# Substitutions in an antibody Fv against a DUF4258 protein

The starting design was an antibody Fv that sat on a bacterial DUF4258 domain-containing protein, its heavy chain (HC) mostly against helices and its light chain (LC) reaching neighbouring loops. Every structure and effect on binding described here came from computational prediction, not measurement.

Target: MKCSQYFLSTRQRPDRQAIALEWIEEVVDHPEHRLHQSDGRLRLWARVPQAEGRWLRVVLLEDGETVHNAFFDRSFRP

Starting design: VH: QVQLQQSGAELVRPGTSVKMSCKAAGYRFTYHNIGWIKQRPGHGLEWIGDILTLFDVINYNEKFKVKATLTADTSSVTAYMQLSSLTSEDSAIYYCTRGTPSRGFYWGQGTLVTVSA VL: DIVMTQSPSSLAMSVGQKVTLSCKSSQSLFFSKDGRKYLAWYQQKPGQSPKMLVYFASTRDSGVPDRFIGSGSGTDFTLTISSVQAEDLADYFCQQGASSPYTFGAGTKLELK

Predicted starting complex, target first:
């Protein structure tokens, strides 16, 4: 799994530590929803059963494979 | 199932170093932090630090940054901790852990280190 | 550093009694962006390594009996054992995961009468 320096530098936050890398990989491999951002990045969402079914957003860079951000998206409405 | 198997007890002299191991099984080794925790009677539990080999990230409790060195070998699926310049204060049980401080820990069986003159 | 204070330091109980263990943190363990409380509880039986009971203050780990109930908010947390069993003889520790260095309470020793 490739990641950006931003992802790596924010990994120490408690809310980010709580997100298993397997969950991020699962969202990347099997997204339930996706959206292209205007800057060329890709937003992916899927529910995480191990986290009460919360929606996990993963943001990929324009290469479509480098993980830039991942967090539980409390505002997401599919 | 998560299994963490730690190396056996160590009886060592002051001023020397000791290196202990933590072999992982039953999960993706590079995707999980391997942490280390010290337990002494009267001093409770102390988080030493952790290592995430996927990104080569090592985090230390500042208290232990000089005392402890964390490494890992992905080919043998083993994490290591070396303690340097041993004193009686280093006599303790040392646990390796899987998980993170924010999500909680799953613990190995512990390695007893006894520093004796 | 976040100081974790547990009370009581020890407690003797009979099988079937309800036990409430206290853990207080010197700073809030609540993170508003994800709505979580970064507090875990561990059980350590004599001669064994710790075992996680609860994470996120109230989420029971897989395989942990329903009698173990974590609750609390901000700086005040409890672990309740609704009906103590003989096998619950152990030390109980709380741990904060909100800020490095991550810290543990001194523990509560649960003894059976």
């Amino acid at each position: 799994m490739k990641c950006s320096q931003y992802f790596l530098s924010t990994r120490q936050r408690p809310d980010r530590q709580a997100i298993a890398l397997e969950w991020i990989e699962e969202v990347v491999d099997h997204p339930e929803h996706r959206l292209h951002q205007s800057d060329g990045r890709l937003r992916l969402w899927a529910r995480v059963p191990q986290a009460e079914g919360r929606w996990l957003r993963v943001v990929l860079l324009e290469d479509g494979e480098t993980v830039h951000n991942a967090f539980f998206d409390r505002s997401f409405r599919p | 199932q998560v299994q963490l198997q730690q190396s056996g007890a160590e009886l060592v002299r002051p001023g020397t170093s000791v290196k202990m191991s933590c072999k992982a099984a039953g999960y993706r080794f590079t995707y999980h932090n391997i942490g280390w925790i010290k337990q002494r009677p009267g001093h409770g539990l102390e988080w030493i630090g952790d290592i995430l080999t996927l990104f080569d990230v090592i985090n230390y409790n500042e208290k232990f940054k000089v005392k402890a060195t964390l490494t890992a070998d992905t080919s043998s699926v083993t994490a290591y901790m070396q303690l340097s310049s041993l004193t009686s204060e280093d006599s303790a049980i040392y646990y390796c852990t899987r998980g993170t401080p924010s999500r909680g820990f799953y613990w190995g069986q512990g390695t007893l280190v006894t520093v004796s003159a | 550093d976040i100081v974790m204070t547990q009370s009581p330091s020890s407690l003797a109980m009979s099988v079937g009694q309800k036990v409430t263990l206290s853990c207080k943190s010197s700073q809030s363990l609540f993170f508003s962006k994800d709505g979580r409380k970064y507090l875990a509880w561990y059980q350590q039986k004599p001669g064994q390594s710790p075992k996680m009971l609860v994470y996120f203050a109230s989420t029971r780990d897989s395989g942990v009996p329903d009698r173990f109930i974590g609750s609390g908010s901000g700086t005040d947390f409890t672990l309740t054992i609704s009906s103590v069993q003989a096998e619950d003889l152990a030390d109980y520790f709380c741990q904060q995961g909100a800020s490095s260095p991550y810290t543990f309470g001194a523990g509560t020793k649960l003894e059976l009468k």

Numbering is sequential along each chain, not by an antibody scheme. Binder residues are labelled HC or LC, and numbered residues without a label belong to the target.

CDR-H1 met the acidic Glu22 and Glu25, while CDR-H2 covered a hydrophobic patch including Leu8 and Leu21. CDR-H3 lay against Pro14 and Gln17, the latter also reached by CDR-L3. CDR-L1 gathered around Pro14 and Asp15, near several target arginines. Each variant was made from the best design so far, called the template.

## HC arginine 28 to histidine, LC serine 32 to aspartate

HC Arg28 formed a salt bridge with Glu25, and the backbone of LC Ser32 hydrogen-bonded to Arg74. As a result of the two substitutions, predicted affinity fell sharply.

The variant could not be placed reliably on the target. Histidine is mostly neutral and would probably weaken the salt bridge, but either substitution could have been responsible.

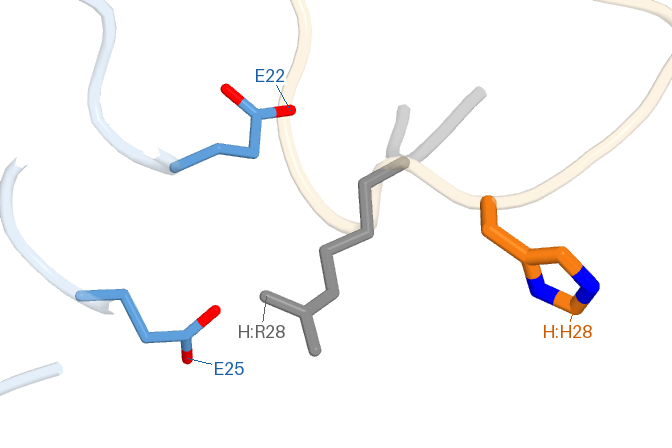
HC arginine 28 (gray) to histidine (orange) with target Glu22 and Glu25 (blue), the variant overlaid on the template's pose. Dashes in these pictures mark polar contacts in a single prediction; some don't hold up in repeat predictions, and the text doesn't count them.

## HC threonine 100 to proline, HC serine 102 to alanine

Both hydroxyl-bearing residues lay against Gln17 and hydrogen-bonded to it, and HC Ser102 also bonded to the backbones of Pro14 and Ala18. Next to the template, this variant was predicted to bind better, and both substitutions were carried forward.

Proline rested on Gln17, while alanine touched Pro14 and Gln17 and kept a backbone hydrogen bond to the latter. HC Tyr31 gained Met1, although CDR-L1 lost two backbone bonds. A stiffer loop with fewer polar groups to strip of water may have outweighed the lost bonds.

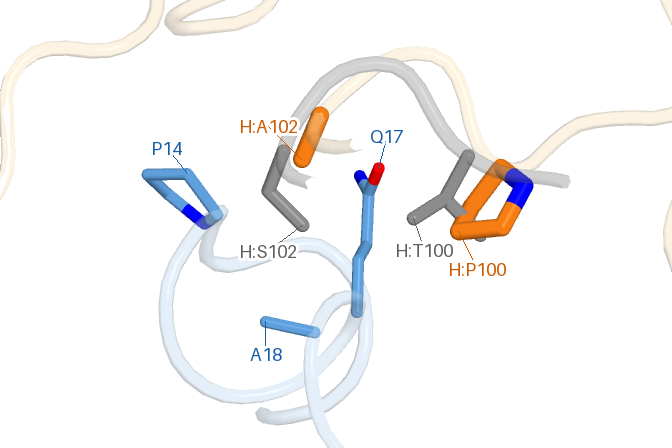
HC threonine 100 to proline and serine 102 to alanine, with target Pro14, Gln17 and Ala18.

## HC proline 100 to asparagine

HC Pro100 rested against Gln17. Once asparagine was in the sequence, predicted affinity was much lower.

Asparagine kept that packing and bonded to the Gln17 backbone, but HC Ala102 lost its own backbone bond to Gln17. This suggests that proline helped by holding the loop in shape, something an added hydrogen bond could not replace.

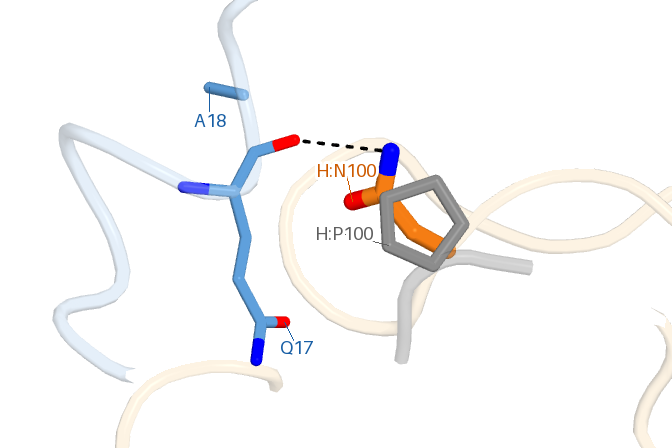
HC proline 100 to asparagine, with target Gln17 and Ala18.

## HC alanine 102 to proline, LC arginine 36 to lysine

HC Ala102 touched Pro14 and bonded through its backbone to Gln17, while LC Arg36 sat near the likewise positive Arg54. The binder carrying proline and lysine underperformed the template in modelled binding.

Lysine left the like charges close together. Proline kept the packing but lost the hydrogen bond, plausibly because it has no backbone NH to donate.

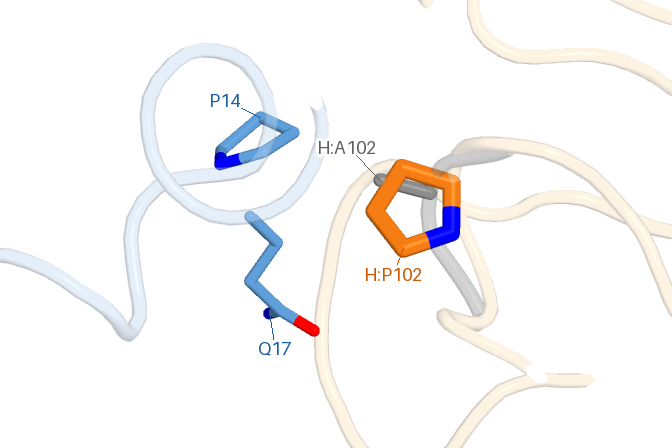
HC alanine 102 to proline, with target Pro14 and Gln17.

## HC leucine 54 to methionine, LC phenylalanine 31 to tyrosine

HC Leu54 only grazed Met1 and Leu21, whereas LC Phe31 lay across Arg13, Pro14 and Asp15. With these substitutions, computed affinity dropped steeply.

Methionine settled against Met1, Leu21 and Glu25, and tyrosine hydrogen-bonded to Arg13 and Asp15. However, HC Tyr31 lost Met1 and Leu21, and HC His32 lost its bond to Glu22. The new contacts may have come at the expense of more valuable ones in CDR-H1.

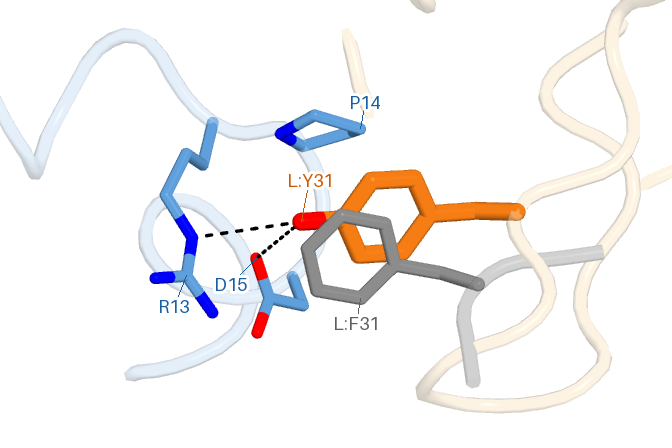
LC phenylalanine 31 to tyrosine, with target Arg13, Pro14 and Asp15.

## LC aspartate 34 to valine

LC Asp34 sat against Asp15, one acid beside another. Compared with the template, the valine variant was predicted to bind far worse.

No dependable pose emerged. The aspartate may have suited the nearby target arginines, or supported a loop turn that a beta-branched side chain disfavors.

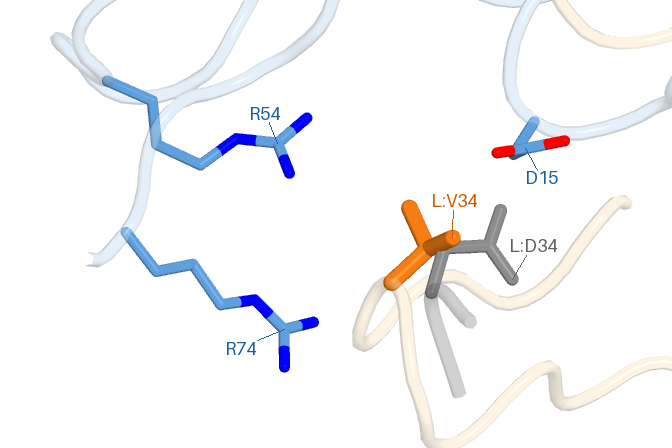
LC aspartate 34 to valine, with target Asp15, Arg54 and Arg74.

## HC leucine 54 to proline

HC Leu54 made only glancing contact with Met1 and Leu21. Once proline took its place, expected affinity was lower.

Proline made no lasting contact. HC Val57 gained Leu8, but HC Arg28 lost its salt bridge and HC His32 left Glu22. As in the methionine variant, a change here seems to have unsettled the neighbouring CDR-H1.

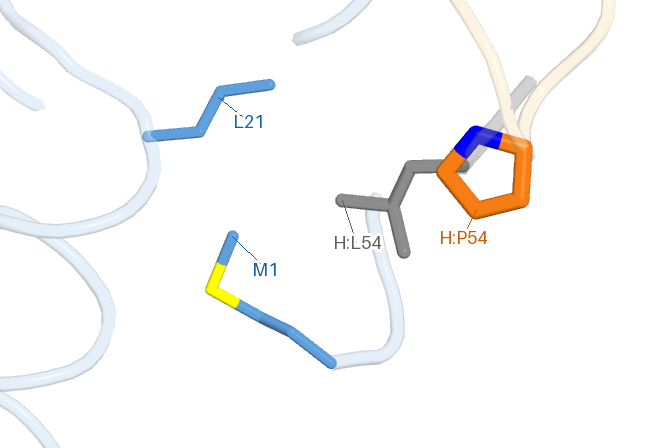
HC leucine 54 to proline, with target Met1 and Leu21.

## HC tyrosine 31 to methionine, LC tyrosine 102 to serine

HC Tyr31 spanned Met1, Leu21, Glu22 and Glu25, hydrogen-bonding to the last, and LC Tyr102 bonded to Gln17. The binder carrying both substitutions fell far short of the template in predicted binding.

Its position on the target was uncertain. Methionine lacks tyrosine's ring and hydroxyl, and serine lacks its reach, so both sites may have suffered.

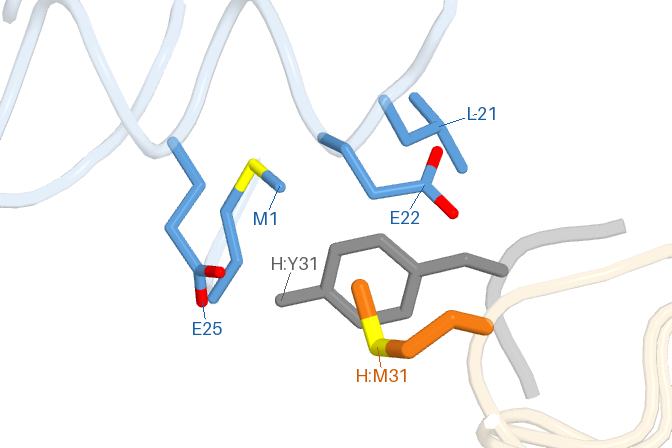
HC tyrosine 31 to methionine, overlaid on the template's pose, with target Met1, Leu21, Glu22 and Glu25.

## HC threonine 53 to proline

HC Thr53, in CDR-H2, had no consistent contact with the target. As a result of the substitution, predicted affinity increased, and this variant became the template.

Proline did not engage the target either. Nearby, HC Val57 gained Leu8 while HC Phe55 lost Phe7 and Leu21. That trade does not explain the gain, though proline may have steadied a useful loop shape.

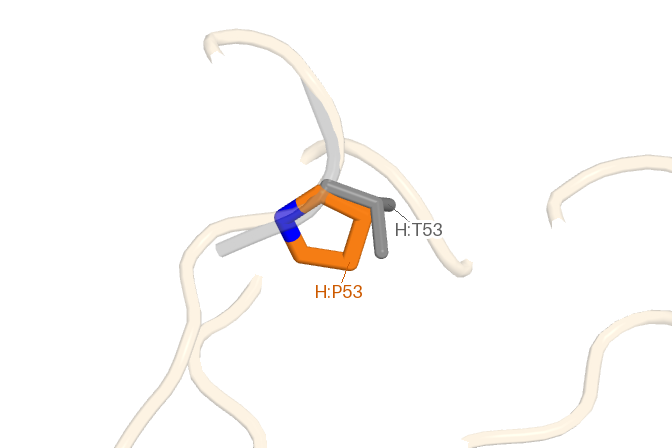
HC threonine 53 to proline, with no target residue close enough to draw.

## LC aspartate 61 to glutamate

LC Asp61, in CDR-L2, had no regular partner on the target. Next to the template, the glutamate variant was predicted to bind about equally well, and it was not kept.

Glutamate found no partner either. Keeping the same charge outside the interface probably changed little.

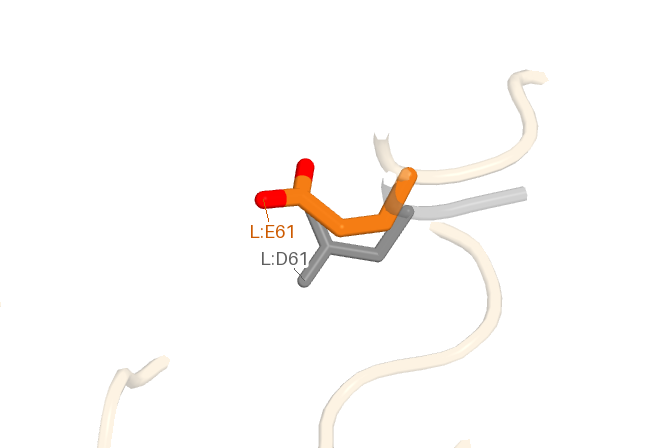
LC aspartate 61 to glutamate, with no target residue close enough to draw.

## HC proline 100 to glutamine, HC alanine 102 to proline

Both original residues lay against Gln17, with HC Ala102 adding its backbone bond and a contact with Pro14. Once the pair was replaced, computed affinity was lower.

Glutamine still touched Gln17, but the new proline merely brushed Ala18, and LC Tyr102 lost its bond to Gln17. Moving the proline along the loop apparently spoiled the fit around that residue.

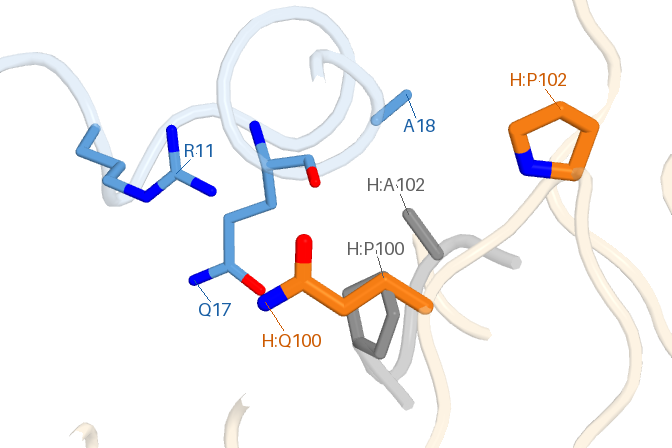
HC proline 100 to glutamine and alanine 102 to proline, with target Arg11, Gln17 and Ala18, the template overlaid on the variant's pose.

## HC tyrosine 31 to asparagine, LC tyrosine 102 to phenylalanine

HC Tyr31 covered Met1, Leu21, Glu22 and Glu25, while LC Tyr102 hydrogen-bonded to Gln17. The binder carrying these substitutions greatly underperformed the template in modelled binding.

Asparagine preserved the hydrogen bond to Glu25 but packed only against Leu21. Phenylalanine, lacking the hydroxyl, hardly reached Gln17, and HC Ala102 also lost its bond there. Reduced packing and lost bonds probably both mattered, though their shares cannot be separated.

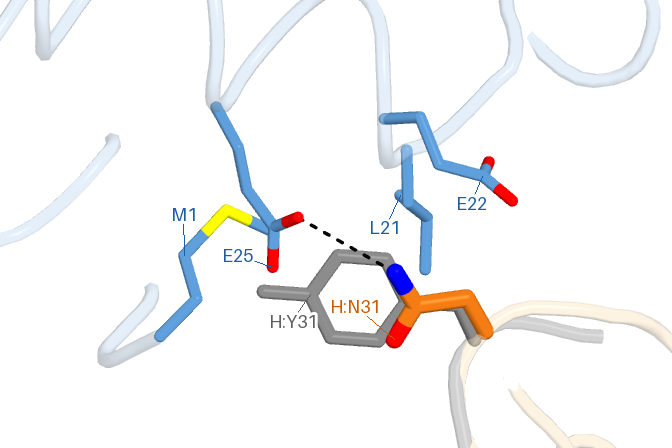
HC tyrosine 31 to asparagine, with target Met1, Leu21, Glu22 and Glu25.

## LC aspartate 34 to isoleucine

LC Asp34 still lay against Asp15. With isoleucine there, predicted affinity decreased sharply.

As with valine, the complex could not be modelled with confidence. The agreement suggests that a branched, hydrophobic side chain suits neither this loop nor its charged surroundings.

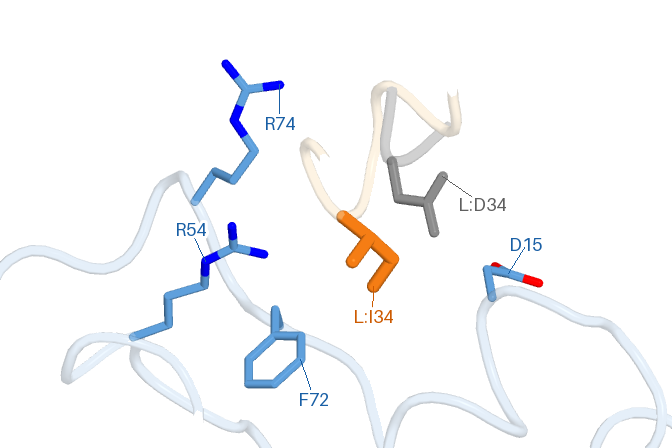
LC aspartate 34 to isoleucine, with target Asp15, Arg54, Phe72 and Arg74.

## HC histidine 32 to asparagine, LC aspartate 34 to glutamate

HC His32 both packed against Glu22 and hydrogen-bonded to it, and LC Asp34 touched Asp15. Relative to the template, this variant was expected to bind worse.

Asparagine kept the bond but not the packing, while glutamate stayed against Asp15. Losing the histidine ring may account for the decline, although the longer acid could also have contributed.

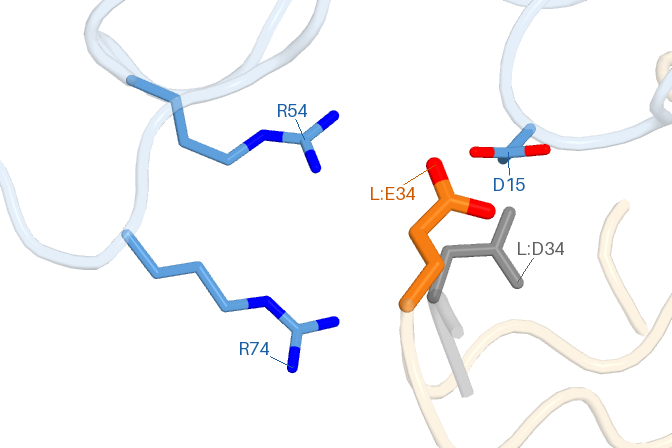
LC aspartate 34 to glutamate, with target Asp15, Arg54 and Arg74.

## HC asparagine 59 to leucine, LC phenylalanine 31 to asparagine

HC Asn59 hydrogen-bonded to Gln12, and LC Phe31 covered Pro14 and Asp15. Once both substitutions were in place, predicted affinity was far lower.

Leucine touched Gln12 without bonding, the new asparagine only skimmed Asp15, and HC Ala102 came away from Gln17. Amides pair well with glutamine and aromatic rings with proline, so each substitution plausibly removed a good match.

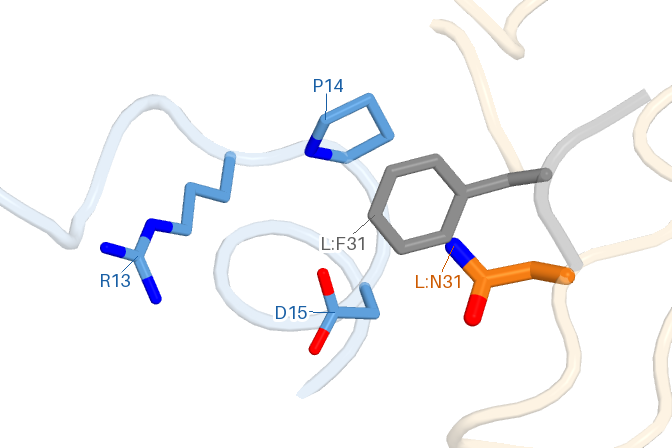
LC phenylalanine 31 to asparagine, with target Arg13, Pro14 and Asp15.

## HC phenylalanine 105 to glycine, LC alanine 98 to leucine

HC Phe105 made no persistent target contact, and LC Ala98 just brushed Pro14. The binder carrying glycine and leucine underperformed the template in computed binding.

Neither new residue added contact, and HC Ala102 lost both its packing against Pro14 and its bond to Gln17. The phenylalanine may have braced CDR-H3 in a way that flexible glycine could not, though its effect was not isolated.

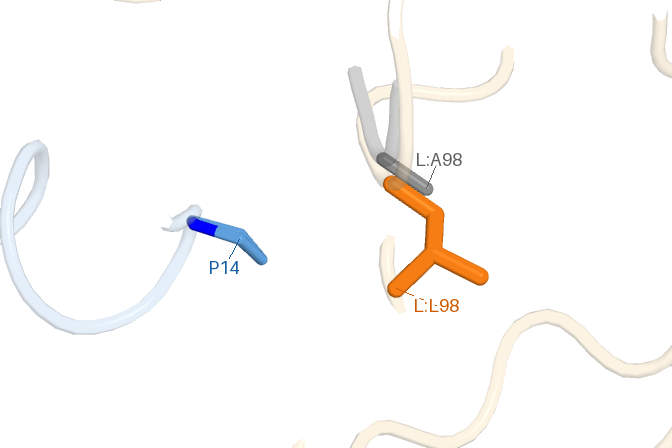
LC alanine 98 to leucine, with target Pro14.

## HC arginine 103 to isoleucine, LC alanine 98 to tyrosine

HC Arg103 had no stable hold on the target, and LC Ala98 lay at the edge of Pro14. As a result of these substitutions, predicted affinity increased, and both were kept.

Isoleucine packed against Ala18, while tyrosine still only grazed Pro14. A hydrophobic side chain meeting alanine's methyl group is a plausible source of the gain, but the credit belongs to the pair.

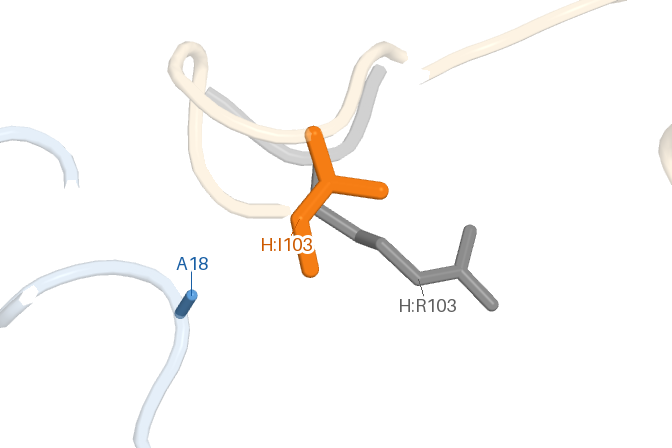
HC arginine 103 to isoleucine, with target Ala18.

## HC alanine 102 to glutamate, LC phenylalanine 31 to tryptophan

HC Ala102 nestled against Pro14 and Gln17, and LC Phe31 lay over Arg13, Pro14 and Asp15. Next to the template, this variant was predicted to bind much worse.

Glutamate kept the packing but lost the backbone bond to Gln17, and LC Tyr102 lost its bond there too. Tryptophan bonded to Asp15 but left Arg13, which now had the like-charged LC Lys33 close by. Two larger side chains may have crowded this part of the site.

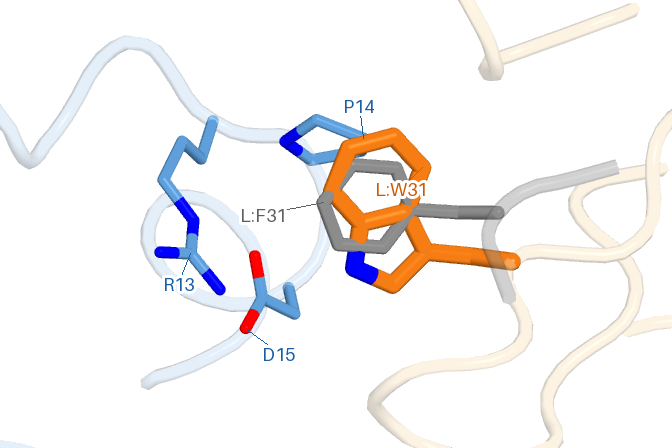
LC phenylalanine 31 to tryptophan, with target Arg13, Pro14 and Asp15.

## The final design

The best design combined HC threonine 53 to proline, HC threonine 100 to proline, HC serine 102 to alanine, HC arginine 103 to isoleucine and LC alanine 98 to tyrosine. It was predicted to bind far better than the starting design, with a confidently modelled interface.

Final design: VH: QVQLQQSGAELVRPGTSVKMSCKAAGYRFTYHNIGWIKQRPGHGLEWIGDILPLFDVINYNEKFKVKATLTADTSSVTAYMQLSSLTSEDSAIYYCTRGPPAIGFYWGQGTLVTVSA VL: DIVMTQSPSSLAMSVGQKVTLSCKSSQSLFFSKDGRKYLAWYQQKPGQSPKMLVYFASTRDSGVPDRFIGSGSGTDFTLTISSVQAEDLADYFCQQGYSSPYTFGAGTKLELK

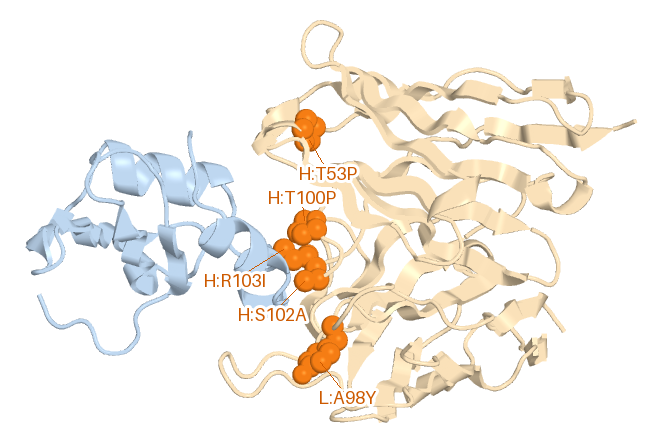
The final complex, with the target pale blue, the binder pale orange and side chains that differ from the start as orange spheres.

## What this target wants from a binder

The predictions favor a compact, well-supported CDR-H3 against Pro14, Gln17 and Ala18, with proline at HC 100, alanine at HC 102 and a hydrophobic isoleucine at HC 103, the last tested only alongside LC Tyr98. Hydrogen bonds to Gln17 from LC Tyr102 and the HC Ala102 backbone appear worth protecting, since every variant seen to lose either fared worse.

They also favor aromatic rings on both flanks. HC Tyr31 and HC His32 met the helix bearing Glu22 and Glu25, with HC Arg28 supplying the opposite charge, while LC Phe31 and LC Tyr38 covered Pro14. In CDR-H2, the preferred arrangement had hydrophobic residues at HC 52, 55 and 57, an amide at HC 59 for Gln12, and proline at HC 53.

The predictions argue against branched hydrophobic residues at LC 34, asparagine at HC 100 and proline at HC 54. On the weaker evidence of paired substitutions, they also discourage replacing the interface aromatics or putting proline or glutamate at HC 102. Proline's value depended on its position, and a new hydrogen bond was a poor guide to predicted affinity when established contacts were lost elsewhere.